Student: The target is gamma-glutamylcyclotransferase from Pseudomonadota, possibly just one domain of it.

Target sequence: MNSLFVYGTLAPGERNAHIMDGMTGTWQKASVRGKKFIKGWGRSKLAPGFFPDPNGDLVKGLIFRSNDLPAHWQRLDDFEGADYQRVEIEAILDTGELITTFIYRAVPRT

Starting nanobody, numbered sequentially along the chain: QVQLQESGGGLVQAGGSLRLSCTASGRTSSISNTGWFRQAPGKEREFVATVVWNVDITDYADSVKGRFTISRDNAKNTVYLQMNSLKPEDTAVYYCAARRLLSTTSWEAEIYWGQGTQVTVSS

A model of the two together, with the target as the first chain:
Amino acid sequence: MNSLFVYGTLAPGERNAHIMDGMTGTWQKASVRGKKFIKGWGRSKLAPGFFPDPNGDLVKGLIFRSNDLPAHWQRLDDFEGADYQRVEIEAILDTGELITTFIYRAVPRT
Amino acid sequence: QVQLQESGGGLVQAGGSLRLSCTASGRTSSISNTGWFRQAPGKEREFVATVVWNVDITDYADSVKGRFTISRDNAKNTVYLQMNSLKPEDTAVYYCAARRLLSTTSWEAEIYWGQGTQVTVSS
Repeated sequence: MNSLFVYGTLAPGERNAHIMDGMTGTWQKASVRGKKFIKGWGRSKLAPGFFPDPNGDLVKGLIFRSNDLPAHWQRLDDFEGADYQRVEIEAILDTGELITTFIYRAVPRT
Repeated sequence: QVQLQESGGGLVQAGGSLRLSCTASGRTSSISNTGWFRQAPGKEREFVATVVWNVDITDYADSVKGRFTISRDNAKNTVYLQMNSLKPEDTAVYYCAARRLLSTTSWEAEIYWGQGTQVTVSS
């Protein structure tokens, strides 16, 4: 699977968009079901996060598709750090079509 | 909008404990996270602890780690700050804060503040 749903700072024009540098691909509008939130406090910058919930709100974002992603997953995982986990999720295209893609979700607490 | 009401402050001896409560009302469904800040006389307001509203992600200022615990009761729209092993330097007005997301298409947010509750730790 060579796609990633992005809902935060990795998106084009956002503060960490440069982390996606070195990959050639396409961006497509989509949505996922769950809860978005801002992690952290007292900062001047956003620290966005997401928890999946099949009964949750639609959270808008972009799917990045690239054959370069397999060479970069470890680097992206390291960038997101221990608070986030790469998992599969169903995304909803503007057409209503469902596709499976990767997303970085917040790690659940035990 | 969002209204926040703190309670639980007071006077306590060093080494003692207090539990602060903050109850949210209004447009609470779009709250992203809540937290506690404090302001001692002559000092700037400083971060104490935060918890993400519908999930158990927390963070703490270094000065309170291991002594303070933030938690929430979703059924009551209430966030708690359990303060243990209190020290005179914890003396401050403690403010509850909530960050509410304004849009499903951006990360723009508003911050709402309670009126504060006094915590005084005597030596």

Tutor: None of these binders has been made or assayed; all structures and binding effects are predictions.

Student: The first candidate is V55W/A97Y/T105Q, in CDR2 and CDR3. Would it hypothetically bind better or worse?

Tutor: The starting baseline has no reliable placement on the target, so the old residues have no known partners. Binding is predicted to be worse. The candidate cannot be placed either, leaving no contacts to explain why.

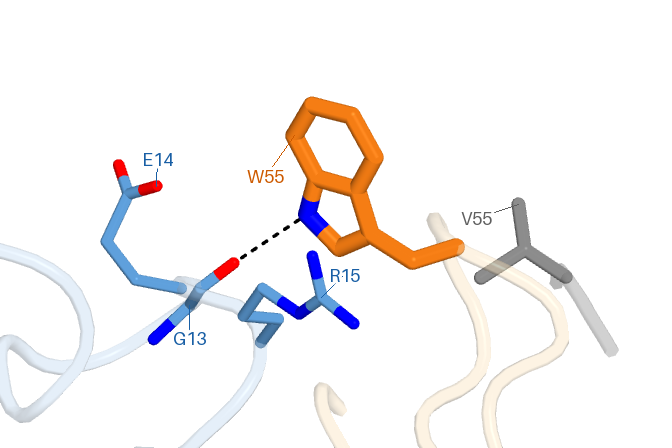
V55W near target G13, E14 and R15, with the old binder overlaid on the new pose, the old side chain gray, the new orange and target residues blue. Here and below, any dashes link polar atoms that lie close in one sampled model; the description keeps to bonds found in a majority of the models.

Student: How does S32V, in CDR1, fare against that unplaced baseline?

Tutor: It is predicted to fare worse. Its position remains uncertain, so the structure offers no reason.

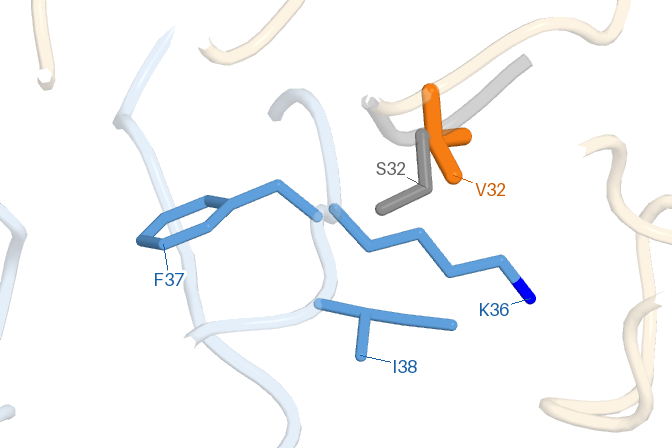
S32V with target K36, F37 and I38.

Student: Evaluate the effect on affinity of R99I, in CDR3, again with no known contacts.

Tutor: Predicted affinity rises sharply, and this becomes the baseline. The binder now adopts a credible pose, with I99 against target I38 and W41. That greasy patch probably suits a compact hydrocarbon better than a long, charged arginine.

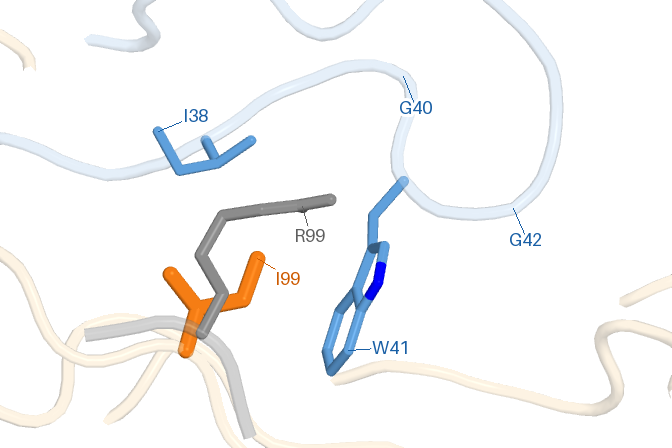
R99I with target I38, G40, W41 and G42.

Student: Take V55G/I99F/T104N/T105L. Besides I99's contacts, V55 rests on target K35 and F51, T105 meets target K60, and CDR3's T104 grazes target K36, L58 and K60. Claim: this candidate binds better.

Tutor: Disagree; it is predicted to bind far worse, with no dependable pose. Glycine removes a packing side chain and phenylalanine may crowd position 99, but the causes cannot be separated.

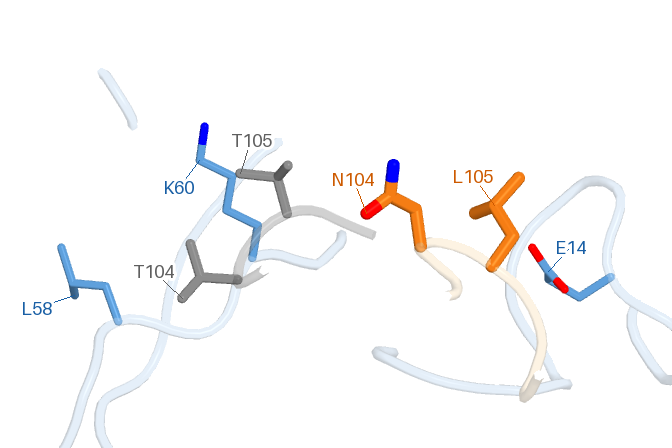
T105L and T104N near target E14, L58 and K60, with the variant overlaid on the earlier pose.

Student: Is binding impaired by N54W/A97Q/T105W/I111L? CDR2's N54 brushes target K35, CDR3's A97 and I111 lie against target W41, and T105 meets target K60.

Tutor: Yes, severely, in the prediction. W54 packs against target K35, Q97 hydrogen-bonds to target W41, L111 keeps its contact, and W105 covers target K60 and G61. But binder F37, V55 and I57 lose target G42, K35 and F51 respectively. The added bulk may unseat the surrounding interface.

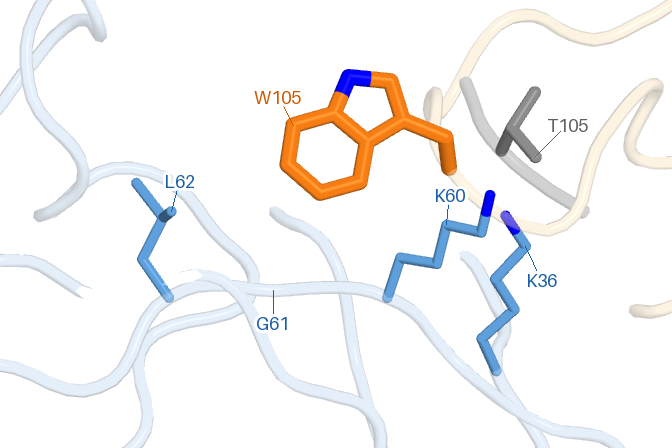
T105W with target K36, K60, G61 and L62.

Student: Would T34V/N54E/I57Y hypothetically help or hurt? CDR1's T34 skims target W41, N54 skims target K35, and CDR2's I57 sits on target F37, F51 and P108.

Tutor: It is predicted to hurt. V34 and E54 remain marginal, while Y57 keeps the packing and hydrogen-bonds to target K39. Binder T104 gains a backbone bond to target K60, but I111 leaves target W41. These mixed effects identify no culprit.

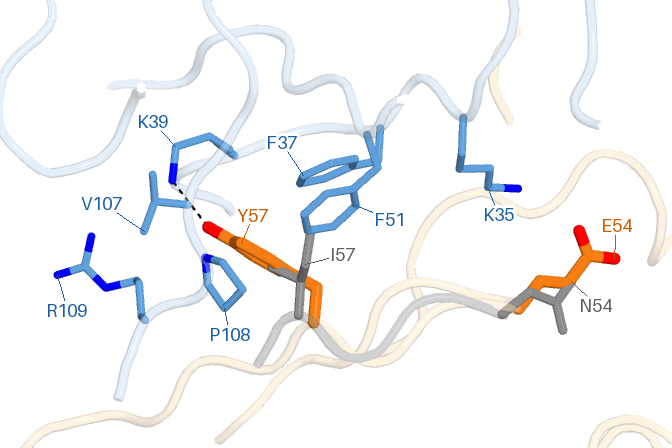
I57Y and N54E with target K35, F37, K39, F51, P108 and R109.

Student: How does T104S alone fare? The threonine only grazes target K36, L58 and K60.

Tutor: Worse, by prediction. S104 makes a backbone hydrogen bond with target K36, and binder W107 reaches target F37, yet binder D59 and I111 lose packing on target R43 and W41. Removing a methyl group may subtly reseat the binder.

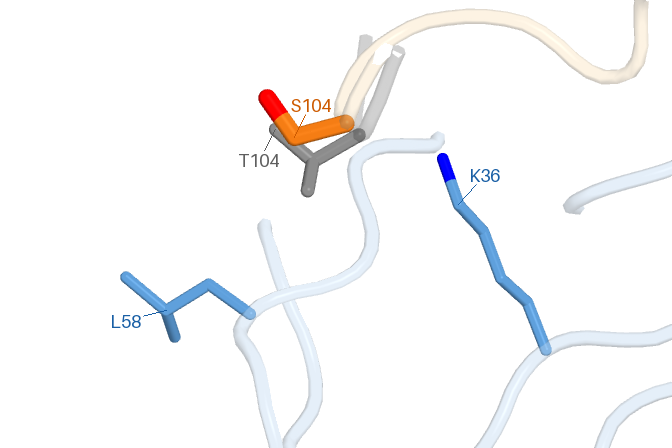
T104S with target K36 and L58.

Student: Evaluate T34F/I57W/A98L. T34 and CDR3's A98 hardly reach target W41, while I57 sits on target F37, F51 and P108.

Tutor: There is no discernible effect on predicted affinity, so the baseline stays. F34 and L98 remain peripheral. W57 keeps target F37 and F51 and trades P108 for R109, bonding backbone to backbone. Binder N54 gains packing on target K35, while D59 loses it on target R43. Position 57 seems to have room for a large ring.

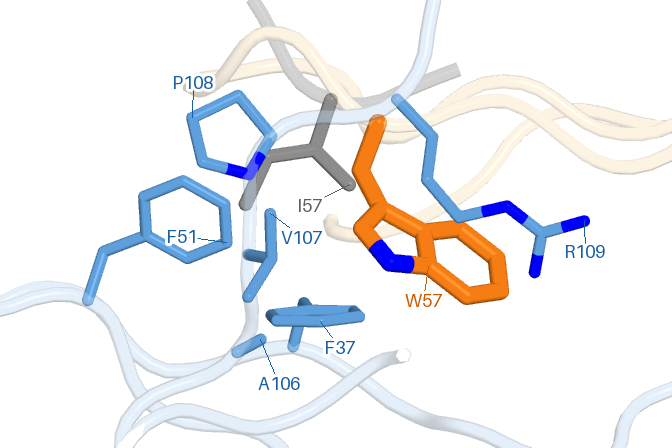
I57W with target F37, F51, P108 and R109.

Student: CDR3's L101 lies against target K36 and I38. Claim: L101F binds better.

Tutor: Disagree; the prediction is about equal, and it is not kept. The ring adds target F37, binder D56 bonds to target R109's backbone, and T104 reaches target D57. Binder D59 and I111 lose packing on target R43 and W41, perhaps cancelling the gains.

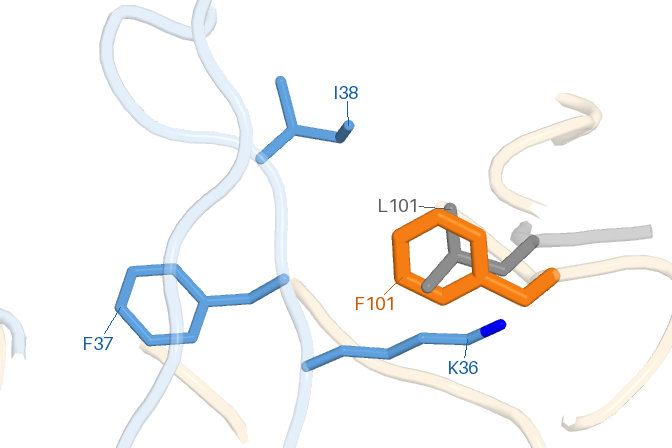
L101F with target K36, F37 and I38.

Student: Is binding impaired by V55T/D59E/T105D? V55 touches target K35 and F51, CDR2's D59 packs and forms a salt bridge with target R43, and T105 meets target K60.

Tutor: Yes, predicted binding falls steeply. D105 forms a salt bridge with target K60, but T55 loses target K35, and E59 keeps its bridge without the packing. Framework residues F37, F47 and Y60 lose contacts with target G42 and R43. The longer glutamate may push that loop away, though no change is isolated.

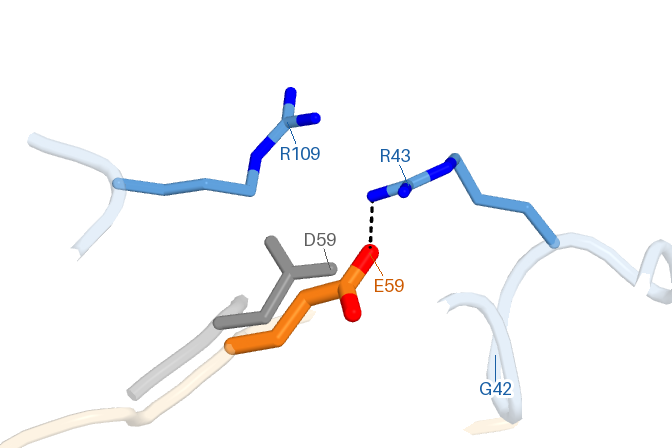
D59E with target G42, R43 and R109.

Student: Would I57Y/L101F/A109V hypothetically bind better or worse? I57 sits on target F37, F51 and P108, L101 on target K36 and I38, and CDR3's A109 has no consistent partner.

Tutor: Better, the predictions say, and all three enter the baseline. Y57 packs against target F37, K39 and R109, hydrogen-bonding to K39 and pairing backbones with R109. F101 adds target F37, and V109 reaches target I38. Binder N54, V55 and D56 also gain contacts, though I111 slips from target W41. Fuller coverage of target F37 and I38 plausibly helps, but L101F alone was neutral and I57Y appeared in a losing candidate, so credit goes to the combination.

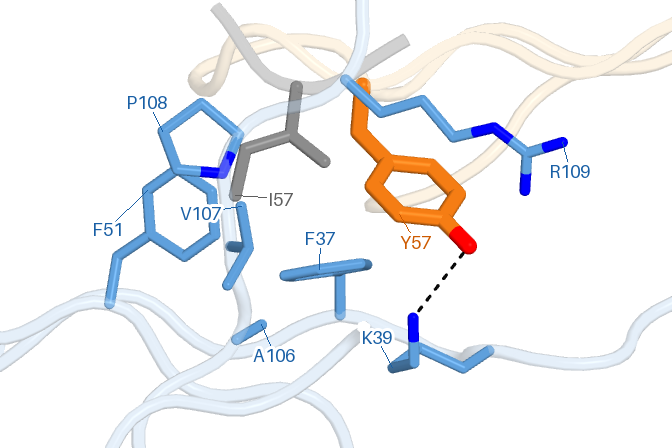
I57Y with target F37, K39, F51 and R109.

Student: How does V52S/N54M/Y57T/T105V fare? CDR2's V52 rests on target F37, N54 has a backbone hydrogen bond with target K35, Y57 has the contacts just described, and T105 packs and pairs backbones with target K60.

Tutor: Far worse, as modelled. S52 and V105 make only glancing contact, M54 replaces the bond with packing, and T57 touches just target P108. Binder D56 and T58 also lose their backbone bonds to target R109, suggesting that this edge of CDR2 comes loose.

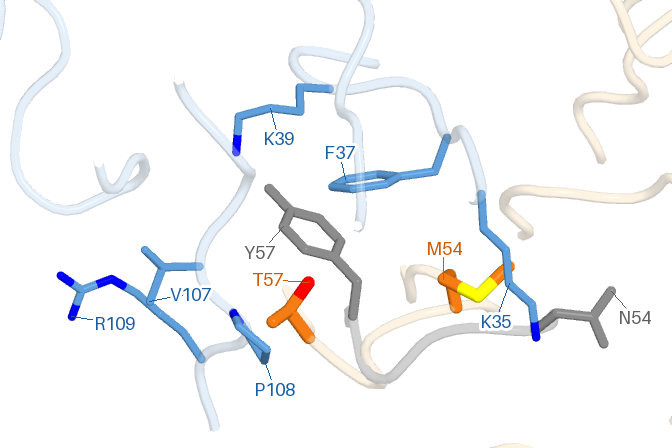
Y57T and N54M with target K35, F37, K39, P108 and R109.

Student: Evaluate I99F/F101L/T105R. I99 contacts target I38 and W41, F101 covers target K36 through I38, and T105 holds target K60.

Tutor: Predicted affinity drops sharply, and the pose shifts. F99 additionally reaches target L46, L101 keeps the same partners, and R105 has no stable contact. Binder N33 leaves target W41, and the framework leaves target G42. Leucine served at 101 before, so likelier causes are crowding at 99 or repulsion between R105 and target K60.

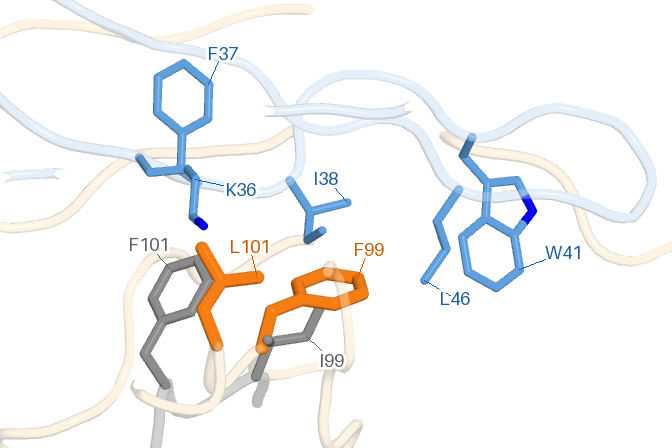
F101L and I99F with target K36, F37, I38, W41 and L46.

Student: Consider T34L/V52A/Y57G/I111K. T34 and I111 skim target W41, V52 rests on target F37, and Y57 engages target F37, K39 and R109. Claim: this binds better.

Tutor: Disagree; it is expected to bind worse. L34 and K111 stay marginal and A52 keeps its partner, but G57 holds nothing steadily. Binder N54 and D56 lose their bonds to target K35 and R109. Glycine probably costs both packing and loop rigidity.

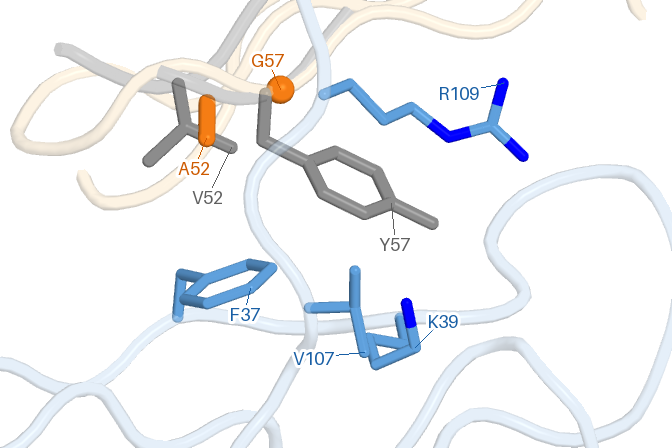
Y57G and V52A with target F37, K39, V107 and R109.

Student: Is binding impaired by V52F/T58Q/T105Y/S106Q? V52 rests on target F37, while CDR2's T58, and CDR3's T105 and S106, have backbone hydrogen bonds with target R109, K60 and K36 respectively.

Tutor: Yes, heavily, in the model. F52 and Y105 still pack against their partners, but those bonds vanish, as do the ones from binder D56 and Y57 to target R109. Larger side chains may keep the backbones too far apart.

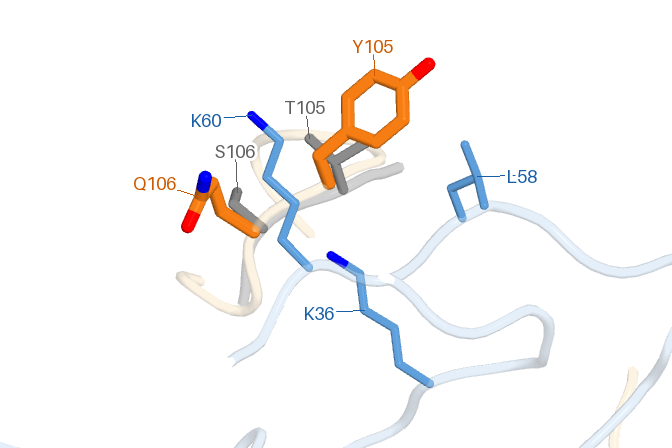
T105Y and S106Q with target K36, L58 and K60.

Student: Would A97W/F101Q/W107T hypothetically be better or worse? A97 meets target W41, F101 covers target K36 through I38, and CDR3's W107 nestles among target Y7, K36, P48, G49 and V59.

Tutor: Far worse by prediction, with no trustworthy pose remaining. Two aromatic anchors give way to polar residues, while tryptophan may overfill alanine's space. Any of these could be responsible.

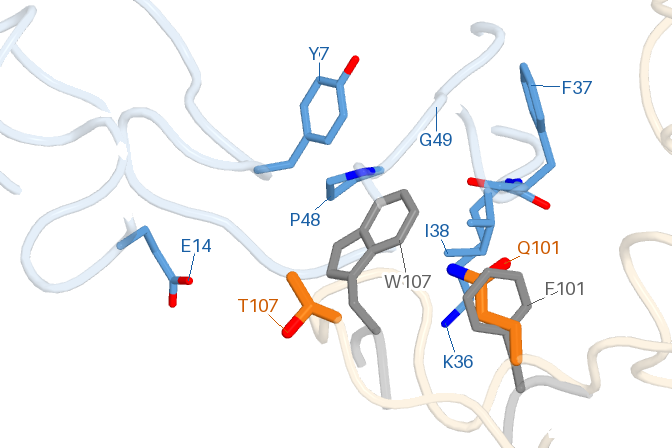
W107T and F101Q near target Y7, K36, F37, I38, P48 and G49, with the variant overlaid on the earlier pose.

Student: How does T34V/R100V/T104S/T105D fare? T34 skims target W41, and CDR3's R100 has no regular partner. T104 touches target D57 and has a backbone bond with target K36, and T105 holds target K60.

Tutor: It is predicted to fare better and becomes the baseline. V34 and V100 make little or no contact, S104 keeps the bond to target K36, and D105 forms a salt bridge with target K60. Binder D62 pairs with target R43, Y57 reaches target F51, and I111 regains target W41, although S32, D56 and S103 lose contacts. Shedding a positive charge and adding a negative one may suit this lysine- and arginine-rich surface. Still, T104S hurt alone, and T34V and T105D appeared in losing candidates, so context seems to matter.

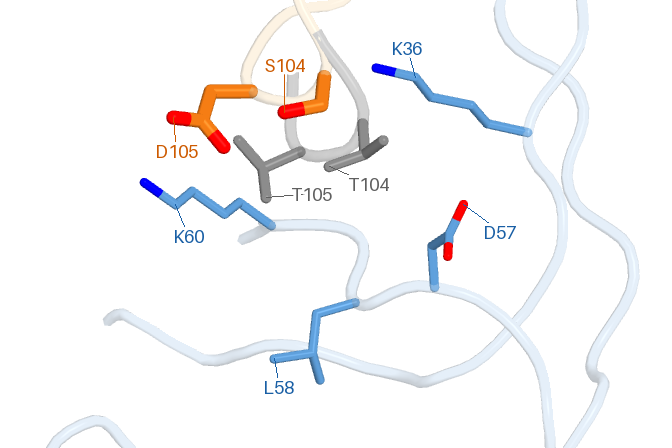
T105D and T104S with target K36, D57, L58 and K60.

Student: Which design is best overall?

Tutor: That one, predicted to bind far better than the start, with a confidently modelled interface. It carries T34V/I57Y/R99I/R100V/L101F/T104S/T105D/A109V.

Final sequence: QVQLQESGGGLVQAGGSLRLSCTASGRTSSISNVGWFRQAPGKEREFVATVVWNVDYTDYADSVKGRFTISRDNAKNTVYLQMNSLKPEDTAVYYCAAIVFLSSDSWEVEIYWGQGTQVTVSS

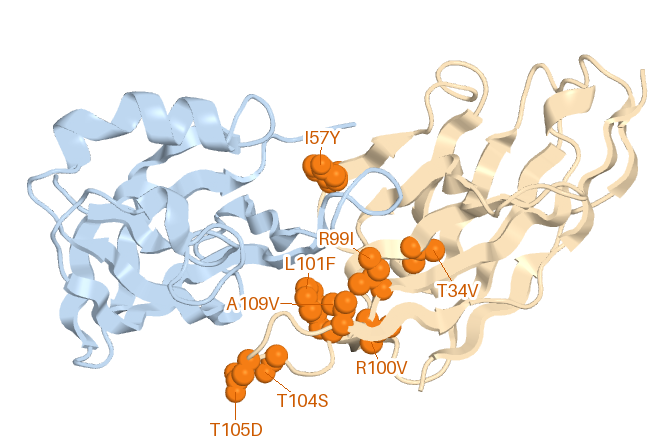
The final complex, with the target pale blue, the binder pale orange and side chains that differ from the start as orange spheres.

Student: So what does this target want from a binder?

Tutor: The predictions favor hydrophobic cover over target F37, I38 and W41. Isoleucine at binder position 99 has the clearest support, accompanied by small A97, leucine or phenylalanine at 101, and valines at 52, 55 and 109. Binder W107 fills a site by target Y7, P48 and V59, while Y57 offers a ring to target F37 and a hydroxyl to target K39.

Around that core, they favor backbone bonds to target K36 and R109, and aspartates facing positive charges: binder D59 and D62 at target R43 and, in the right company, D105 at target K60.

They disfavor arginine at binder position 99. On evidence from combined changes only, they also disfavor phenylalanine there, bulk at 97, large or positive residues at 105, shrinking 57 or 107, and new contacts gained at the cost of the framework's hold on target G42 and R43.